# Editing a minibinder against a bacterial glutathione peroxidase

Our target was a bacterial glutathione peroxidase, with this sequence: MERIEGGKERLDKHKGKVVLMVNTASRCGLTPQYEALEKLYREHKDNGFVVLGFPANDFRNQEPGTNEEILEFCRQRFDVTFPLFARISVLGEDAHPLFKRLAAQPEPIGGEPRWNFTKFLVDRQGRVVARFEPGVRPDDERLTSKVEELLATSPTQTSGQGS

Our starting design was a helical minibinder of 84 residues: SRKEEIIEIMLKMAIKFLKKGEADKFNIESVEKEFTDEEDINFAIEILFHIQGIYERKFGKFDNPELLKENYEDIYEELVKEFQ

A model of the two together, with the target as the first chain:
Amino acid sequence: MERIEGGKERLDKHKGKVVLMVNTASRCGLTPQYEALEKLYREHKDNGFVVLGFPANDFRNQEPGTNEEILEFCRQRFDVTFPLFARISVLGEDAHPLFKRLAAQPEPIGGEPRWNFTKFLVDRQGRVVARFEPGVRPDDERLTSKVEELLATSPTQTSGQGS
Amino acid sequence: SRKEEIIEIMLKMAIKFLKKGEADKFNIESVEKEFTDEEDINFAIEILFHIQGIYERKFGKFDNPELLKENYEDIYEELVKEFQ
Repeated sequence: MERIEGGKERLDKHKGKVVLMVNTASRCGLTPQYEALEKLYREHKDNGFVVLGFPANDFRNQEPGTNEEILEFCRQRFDVTFPLFARISVLGEDAHPLFKRLAAQPEPIGGEPRWNFTKFLVDRQGRVVARFEPGVRPDDERLTSKVEELLATSPTQTSGQGS
Repeated sequence: SRKEEIIEIMLKMAIKFLKKGEADKFNIESVEKEFTDEEDINFAIEILFHIQGIYERKFGKFDNPELLKENYEDIYEELVKEFQ
């Protein structure tokens, strides 16, 4: 996938990490969640955790800017240091293949993102094990407890929530 | 205030859909049918997801109108506090 600042990053680079994938926007009432996402990332990044941000304009045109404008906004307003990717589509036939695969997961994880800041949690084996709706903040105990559980569980253990 | 008015409208809408067994219809389409002003729609969508998030944190699956009714004031106050 293309990074927002340019260049490509393969998602298998993060194999062995717990990954939180989030579709994002700069002009959303939930945009302040970037602060909590960055805090969560910094707290756990040295333990094999990463947040991947995917700017998307699918929800009421709330990410209209260029990649440069989006990157500048995230860095200036929220000091974002986790990986951001070039803006993609996350809905319908034009959705990026990653989001098509996320949507194809079994319920309750599957389905398209419902709004900006939908979150998908991936375990160290690359399995999508949880989905958090936009109203679940990155500092919500439901999300943070699951992240800590996955980070504490070695790659040989499987979360039951994804099955 | 207008924000407080929207919060009340959204809580009543949530109760209405839960009473009908139509939790899945408490969604963006219903917000877009209820409101016409763009800023109101954007705020109401945010409130929609916060109502679901708060309910599910406290009670689990978003399906019981009586729990929402019984805890209306607590949930209303939490929503208002969030947006002050």

Let me walk you around the site. It was built mostly from target loops, with a largely nonpolar set of residues, Gly29, Leu30, Trp115, Pro134, Gly135 and Val136, accompanied by the positive charges of Arg60, Arg114, Arg137 and Arg142. The binder laid its third helix across this surface, with help from helices 2 and 4.

Every structure and every change in binding that I describe was computed, and none was measured at the bench. Each trial edited the best design up to that point, which I call the reference.

## Trial 1: Glu38Trp

We began in helix 3, where the binder's Glu38 formed a salt bridge with the target's Arg60. Swapping in Glu38Trp was predicted to leave a weaker binder, so the starting design stayed as the reference.

The variant could not be placed reliably on the target, so I have no new contacts to describe. Plausibly, a bulky indole was a poor substitute for a polar partner beside that arginine.

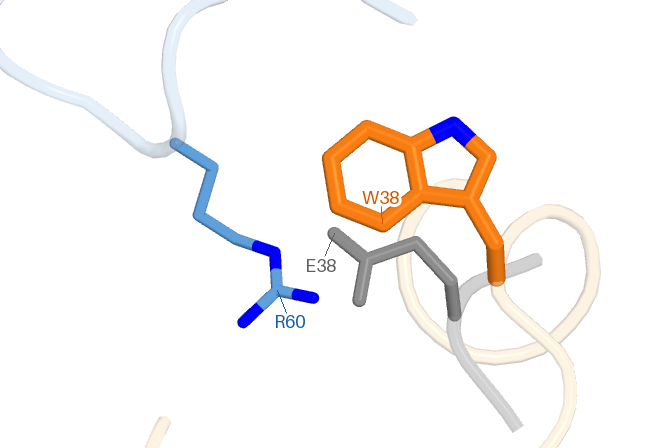
Glu38Trp beside the target's Arg60, with the old side chain in gray, the new one in orange and the target's residues in blue. Only one of the repeated predictions is pictured each time, with dashes for its possible hydrogen bonds; the description keeps to bonds found in a majority of the models.

## Trial 2: Glu82Asp

Over in helix 4, the binder's Glu82 made a salt bridge with the target's Arg137. With Glu82Asp in place, predicted binding roughly matched the reference, and the edit was not kept.

Aspartate, with the same charge but a shorter reach, held no steady contact with the target. I infer that this salt bridge contributed little.

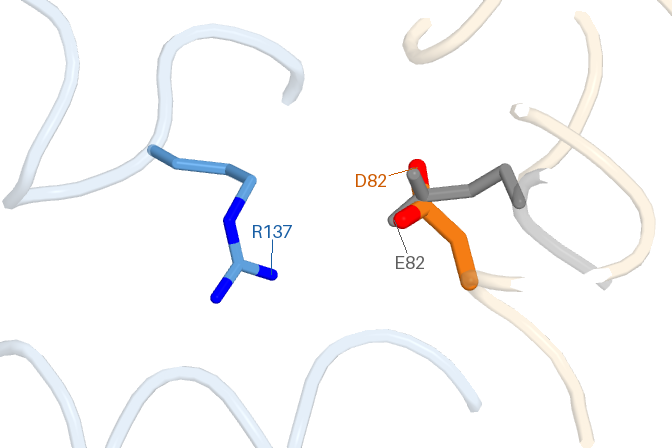
Glu82Asp, shown with the target's Arg137.

## Trial 3: Glu32Asp + Phe49Tyr

The binder's Glu32, in helix 2, paired with the target's Arg60, while Phe49, in helix 3, rested against the target's Arg114, Trp115 and Pro134. The predicted call on Glu32Asp + Phe49Tyr was reduced binding, and the reference stood.

No trustworthy arrangement of the complex emerged. The shorter acid or the added hydroxyl could have been responsible, and this trial could not separate them.

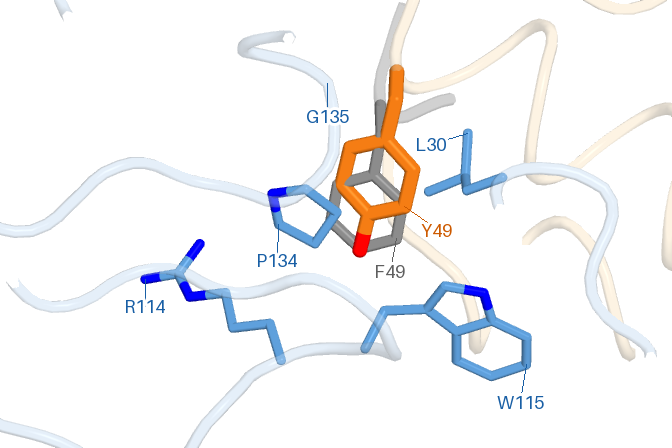
Phe49Tyr among the target's Leu30, Arg114, Trp115, Pro134 and Gly135.

## Trial 4: Phe49Leu + Glu56Leu

Here leucine replaced both the binder's Phe49, with its ring against the target's Arg114, Trp115 and Pro134, and Glu56, which only grazed the target's Arg142 from farther along helix 3. Swapping in the pair gave a far weaker binder in the prediction, and neither edit was kept.

Again there was no dependable structure to inspect. I suspect the loss of a broad aromatic face against Trp115, but the other edit may have shared the blame.

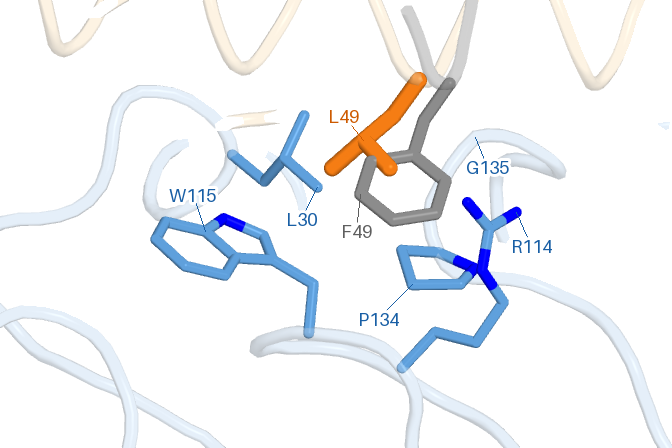
Phe49Leu with the target's Leu30, Arg114, Trp115, Pro134 and Gly135.

## Trial 5: Gly53Ala

Now consider the binder's Gly53, in helix 3, which had a backbone hydrogen bond to the target's Arg142. With Gly53Ala in place, the binder was predicted to outperform the reference by a wide margin, and it became the new reference.

Alanine kept the hydrogen bond and settled against the target's Gly135 and Val136. Its methyl group probably filled a small gap beside that loop. Alanine also favors a helix more than glycine does, which may have helped.

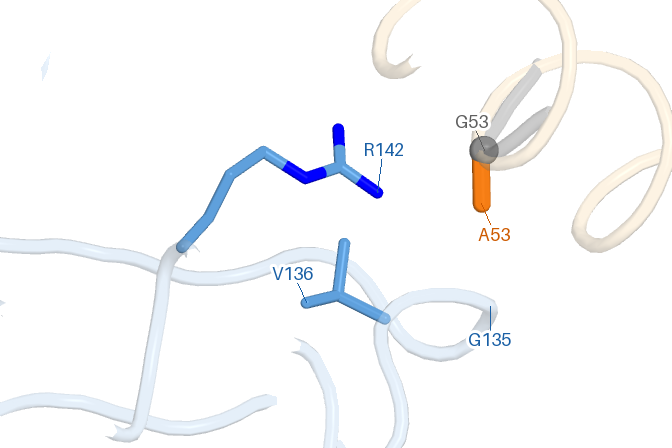
Gly53Ala beside the target's Gly135, Val136 and Arg142.

## Trial 6: Ile41Leu + Ala53Gln

The binder's Ile41, in helix 3, leaned on the target's Arg60, and Ala53 had the contacts we just saw. For Ile41Leu + Ala53Gln, the prediction was sharply reduced binding, so both edits were dropped.

Leu41 still lay against Arg60. Gln53 touched the target's Gly135 and Val136 but lost the hydrogen bond to Arg142, and the binder's Ile28 came away from the target's Trp115. Crowding by glutamine seemed the likelier cause, though neither edit was tested alone.

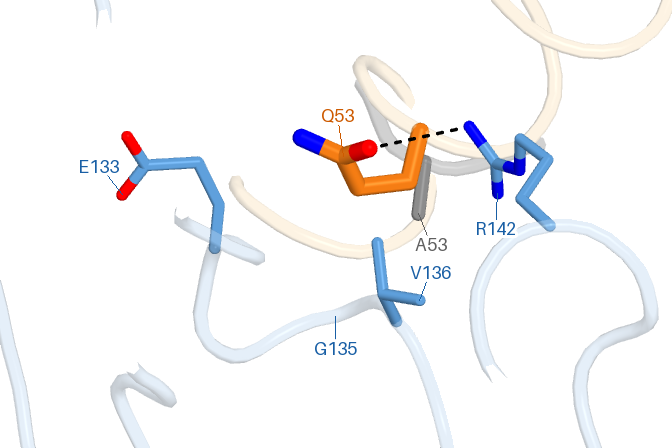
Ala53Gln with the target's Glu133, Gly135, Val136 and Arg142.

## Trial 7: Glu46Asp

In the middle of helix 3, the binder's Glu46 lay against the target's Gly29 and Leu30 and hydrogen-bonded to the backbone of Gly29. Swapping in Glu46Asp was predicted to make a stronger binder, and the edit joined Gly53Ala in the reference.

Asp46 preserved those contacts and added a hydrogen bond to the target's Trp115. The shorter side chain apparently put its carboxylate where both the backbone and the indole NH could donate to it.

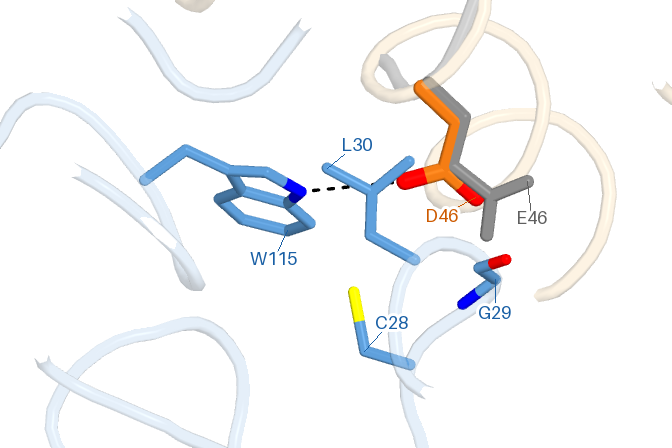
Glu46Asp among the target's Cys28, Gly29, Leu30 and Trp115.

## Trial 8: Phe49Tyr

This time Phe49Tyr came alone, adding a hydroxyl to the binder's ring where it met the target's Arg114, Trp115 and Pro134. With it in place, the binder underperformed the reference in computed binding, and the variant was set aside.

Tyr49 kept the packing and hydrogen-bonded to the backbone of Arg114, while the binder's Phe83 gained contact with the target's Leu30. Those gains did not explain the decline.

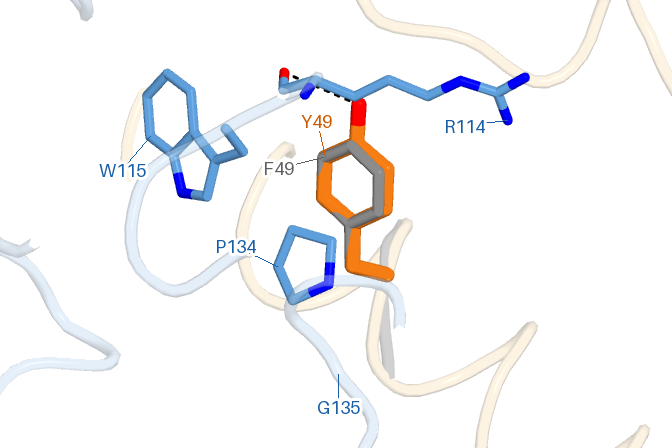
Phe49Tyr beside the target's Arg114, Trp115, Pro134 and Gly135.

## Trial 9: Phe49Tyr + His50Val

The same edit to the ring beside the target's Trp115 now came with a change at the binder's neighboring His50, which rested on the target's Leu30. The predicted call on Phe49Tyr + His50Val was enhanced binding, and both edits entered the reference.

Tyr49 and the binder's Phe83 made the same contacts as in trial 8. Val50 only brushed the target's Leu30 and Gly135, and the binder's Asn42 lost its hydrogen bond to the target's Gln62.

Notice that only His50Val separated this design from the previous variant, so valine made the difference when tyrosine was present. Perhaps a smaller neighbor let the helix seat more comfortably, although the contacts did not establish that.

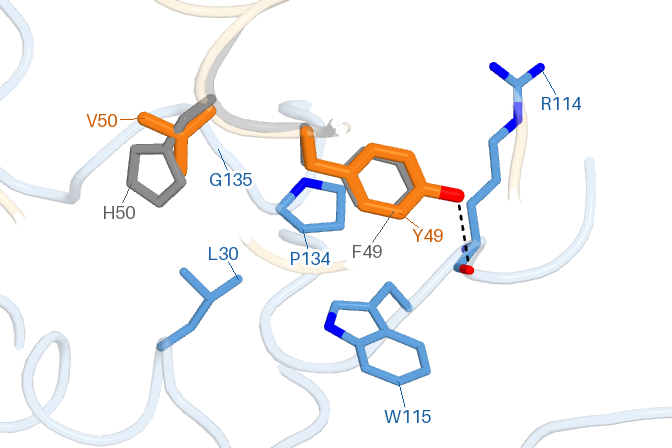
Phe49Tyr + His50Val with the target's Leu30, Arg114, Trp115, Pro134 and Gly135.

## Trial 10: Tyr49Met + Arg57Gln

The binder's Tyr49 now supplied both ring packing and a hydrogen bond to the target's Arg114 backbone, while Arg57, later in helix 3, scarcely reached the target's Asp140 and Arg142. Swapping in Tyr49Met + Arg57Gln left a weaker predicted binder, and the reference was unchanged.

Met49 touched the same target residues but lacked the hydrogen bond. Gln57 lay against Arg142, and the binder's Gln52 gained a hydrogen bond to Arg114. Losing the ring and its hydroxyl may have outweighed those gains, but I cannot assign the result to one edit.

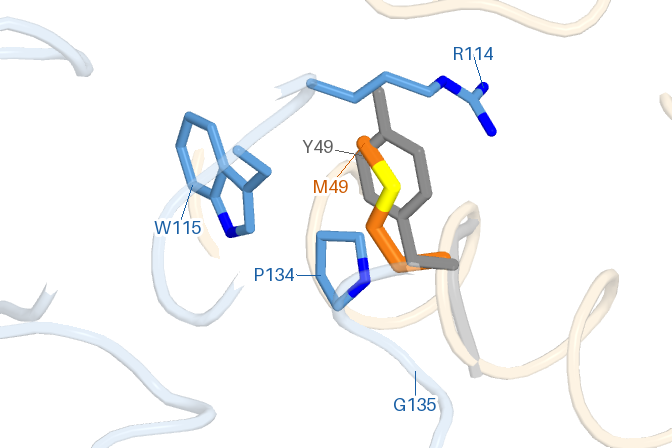
Tyr49Met among the target's Arg114, Trp115, Pro134 and Gly135.

## Trial 11: Ala53Leu

We returned to the binder's Ala53, tucked against the target's Gly135 and Val136 and bonded through its backbone to Arg142. With Ala53Leu in place, predicted binding fell far below the reference, so alanine stayed.

The binder shifted on the target, leaving Leu53 in faint contact with the target's Gly29 and Pro32. The binder's Glu38 lost its salt bridge, and its Asp46 left the target's Leu30 and Trp115 for Gln62. My reading is that leucine was too large for the original space, and contacts formed elsewhere did not compensate.

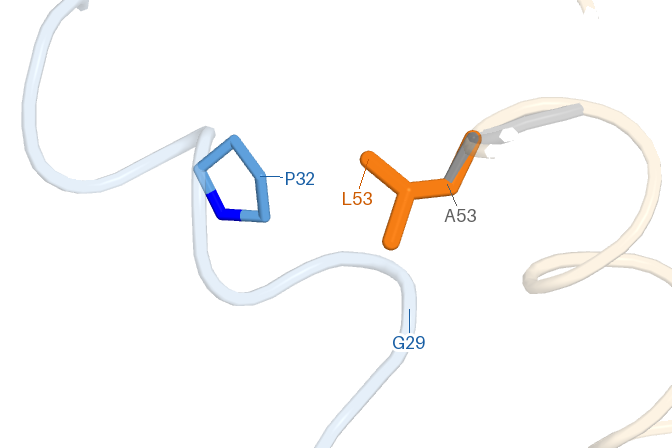
Ala53Leu near the target's Gly29 and Pro32, with the old binder laid onto the new pose.

## Trial 12: Tyr49Gly

This edit removed the binder's entire Tyr49 side chain from its seat on the target's Arg114, Trp115 and Pro134. The computed verdict on Tyr49Gly was greatly reduced binding, and tyrosine was retained.

The variant's position on the target was uncertain. Glycine presumably gave up both the packing and the hydrogen bond, and may have loosened the helix too.

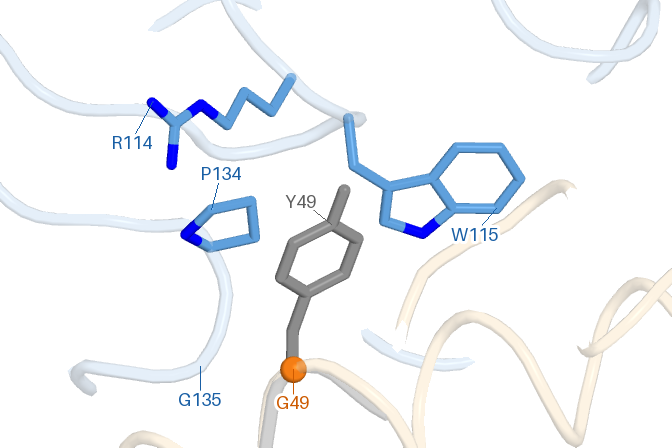
Tyr49Gly laid onto the earlier design's pose, with the target's Arg114, Trp115, Pro134 and Gly135.

## Trial 13: Glu38Ser

The binder's Glu38 still held its salt bridge with the target's Arg60. Swapping in Glu38Ser was predicted to leave about an equally good binder, and the reference kept its glutamate.

Ser38 hydrogen-bonded to Arg60 through both backbone and side chain, and the binder's Asn42 gained packing against that arginine. Taken with trial 1, this suggested that a small polar residue could replace the charge where a bulky aromatic could not.

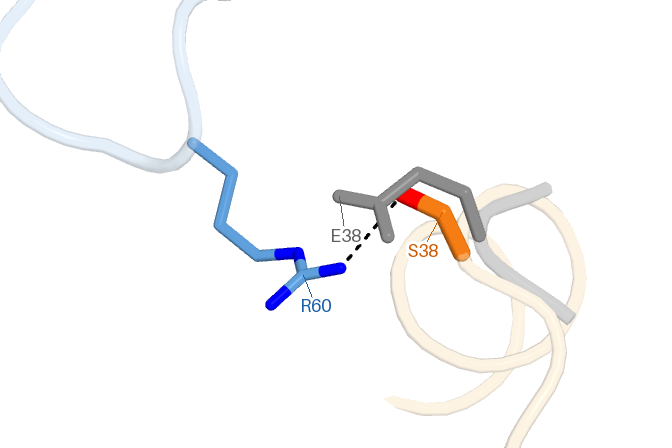
Glu38Ser beside the target's Arg60.

## Trial 14: Glu56Leu

You saw Glu56Leu as half of trial 4, and here it came alone, at a binder glutamate that only skimmed the target's Arg142. With it in place, the binder was predicted to underperform the reference, and the edit was discarded.

Leu56 actually packed against Arg142, so closer contact was not enough. An acid near that arginine may have offered a loose electrostatic attraction that leucine could not.

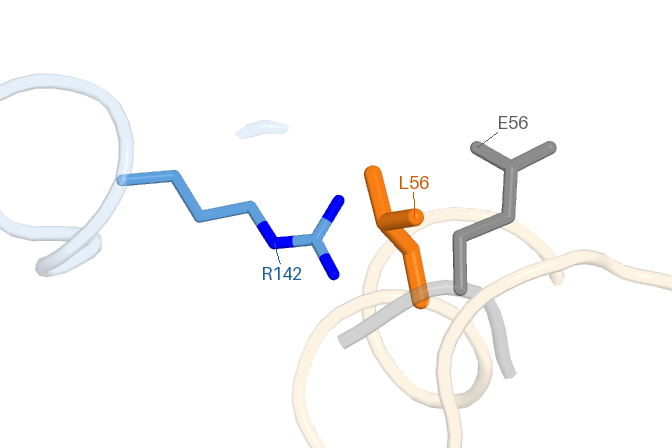
Glu56Leu with the target's Arg142.

## Trial 15: Ala53Asp

Here an acid replaced the binder's Ala53, which sat against the target's Gly135 and Val136 with its backbone bonded to Arg142. The predicted call on Ala53Asp was much reduced binding, and the reference held.

Asp53 kept the packing and made a salt bridge with Arg142 in place of the backbone bond, but it also came close to the target's negatively charged Asp140. Repulsion may have contributed. Given the results with glutamine and leucine, though, limited room was the likeliest common explanation.

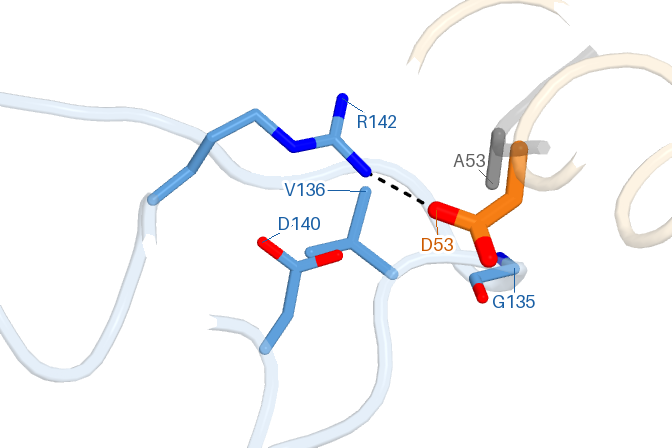
Ala53Asp among the target's Gly135, Val136, Asp140 and Arg142.

## The best design and what the predictions favored

The best design overall came from trial 9 and carried Glu46Asp + Phe49Tyr + His50Val + Gly53Ala. It was predicted to bind far better than the start, with a confidently modelled interface.

Here is its sequence: SRKEEIIEIMLKMAIKFLKKGEADKFNIESVEKEFTDEEDINFAIDILYVIQAIYERKFGKFDNPELLKENYEDIYEELVKEFQ

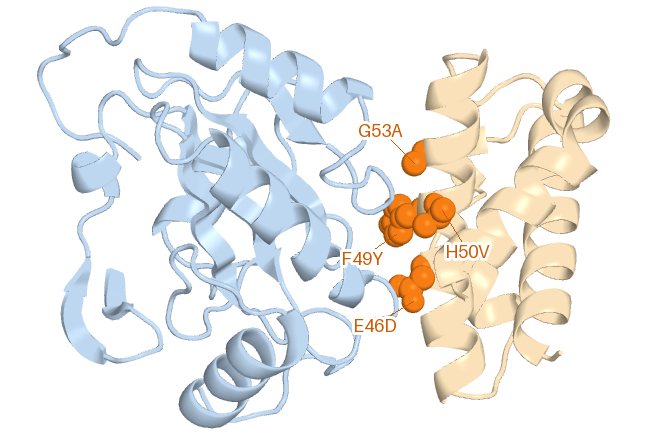
The whole final complex, with the target in pale blue, the binder in pale orange and the side chains that differ from the start as orange spheres.

So what did this target want? The predictions favored a close fit along the binder's helix 3, especially at positions 46, 49 and 53. At 46, they favored a short acid bonding to the target's Gly29 backbone and Trp115. At 49, they favored an aromatic ring against the target's Arg114, Trp115 and Pro134, with tyrosine coming out ahead only alongside the binder's Val50. At 53, they strongly favored alanine against the target's Gly135 and Val136.

Around that core, the binder's Glu32, Glu38, Ile41 and Asn42 gathered at the target's Arg60, and serine served about as well at 38. In helix 4, the binder's Phe83 met the target's Leu30, while the salt bridge from Glu82 appeared dispensable.

The predictions argued against tryptophan at binder position 38, leucine in place of the acid at 56, losing the ring at 49, and every side chain larger than alanine that was tried at 53.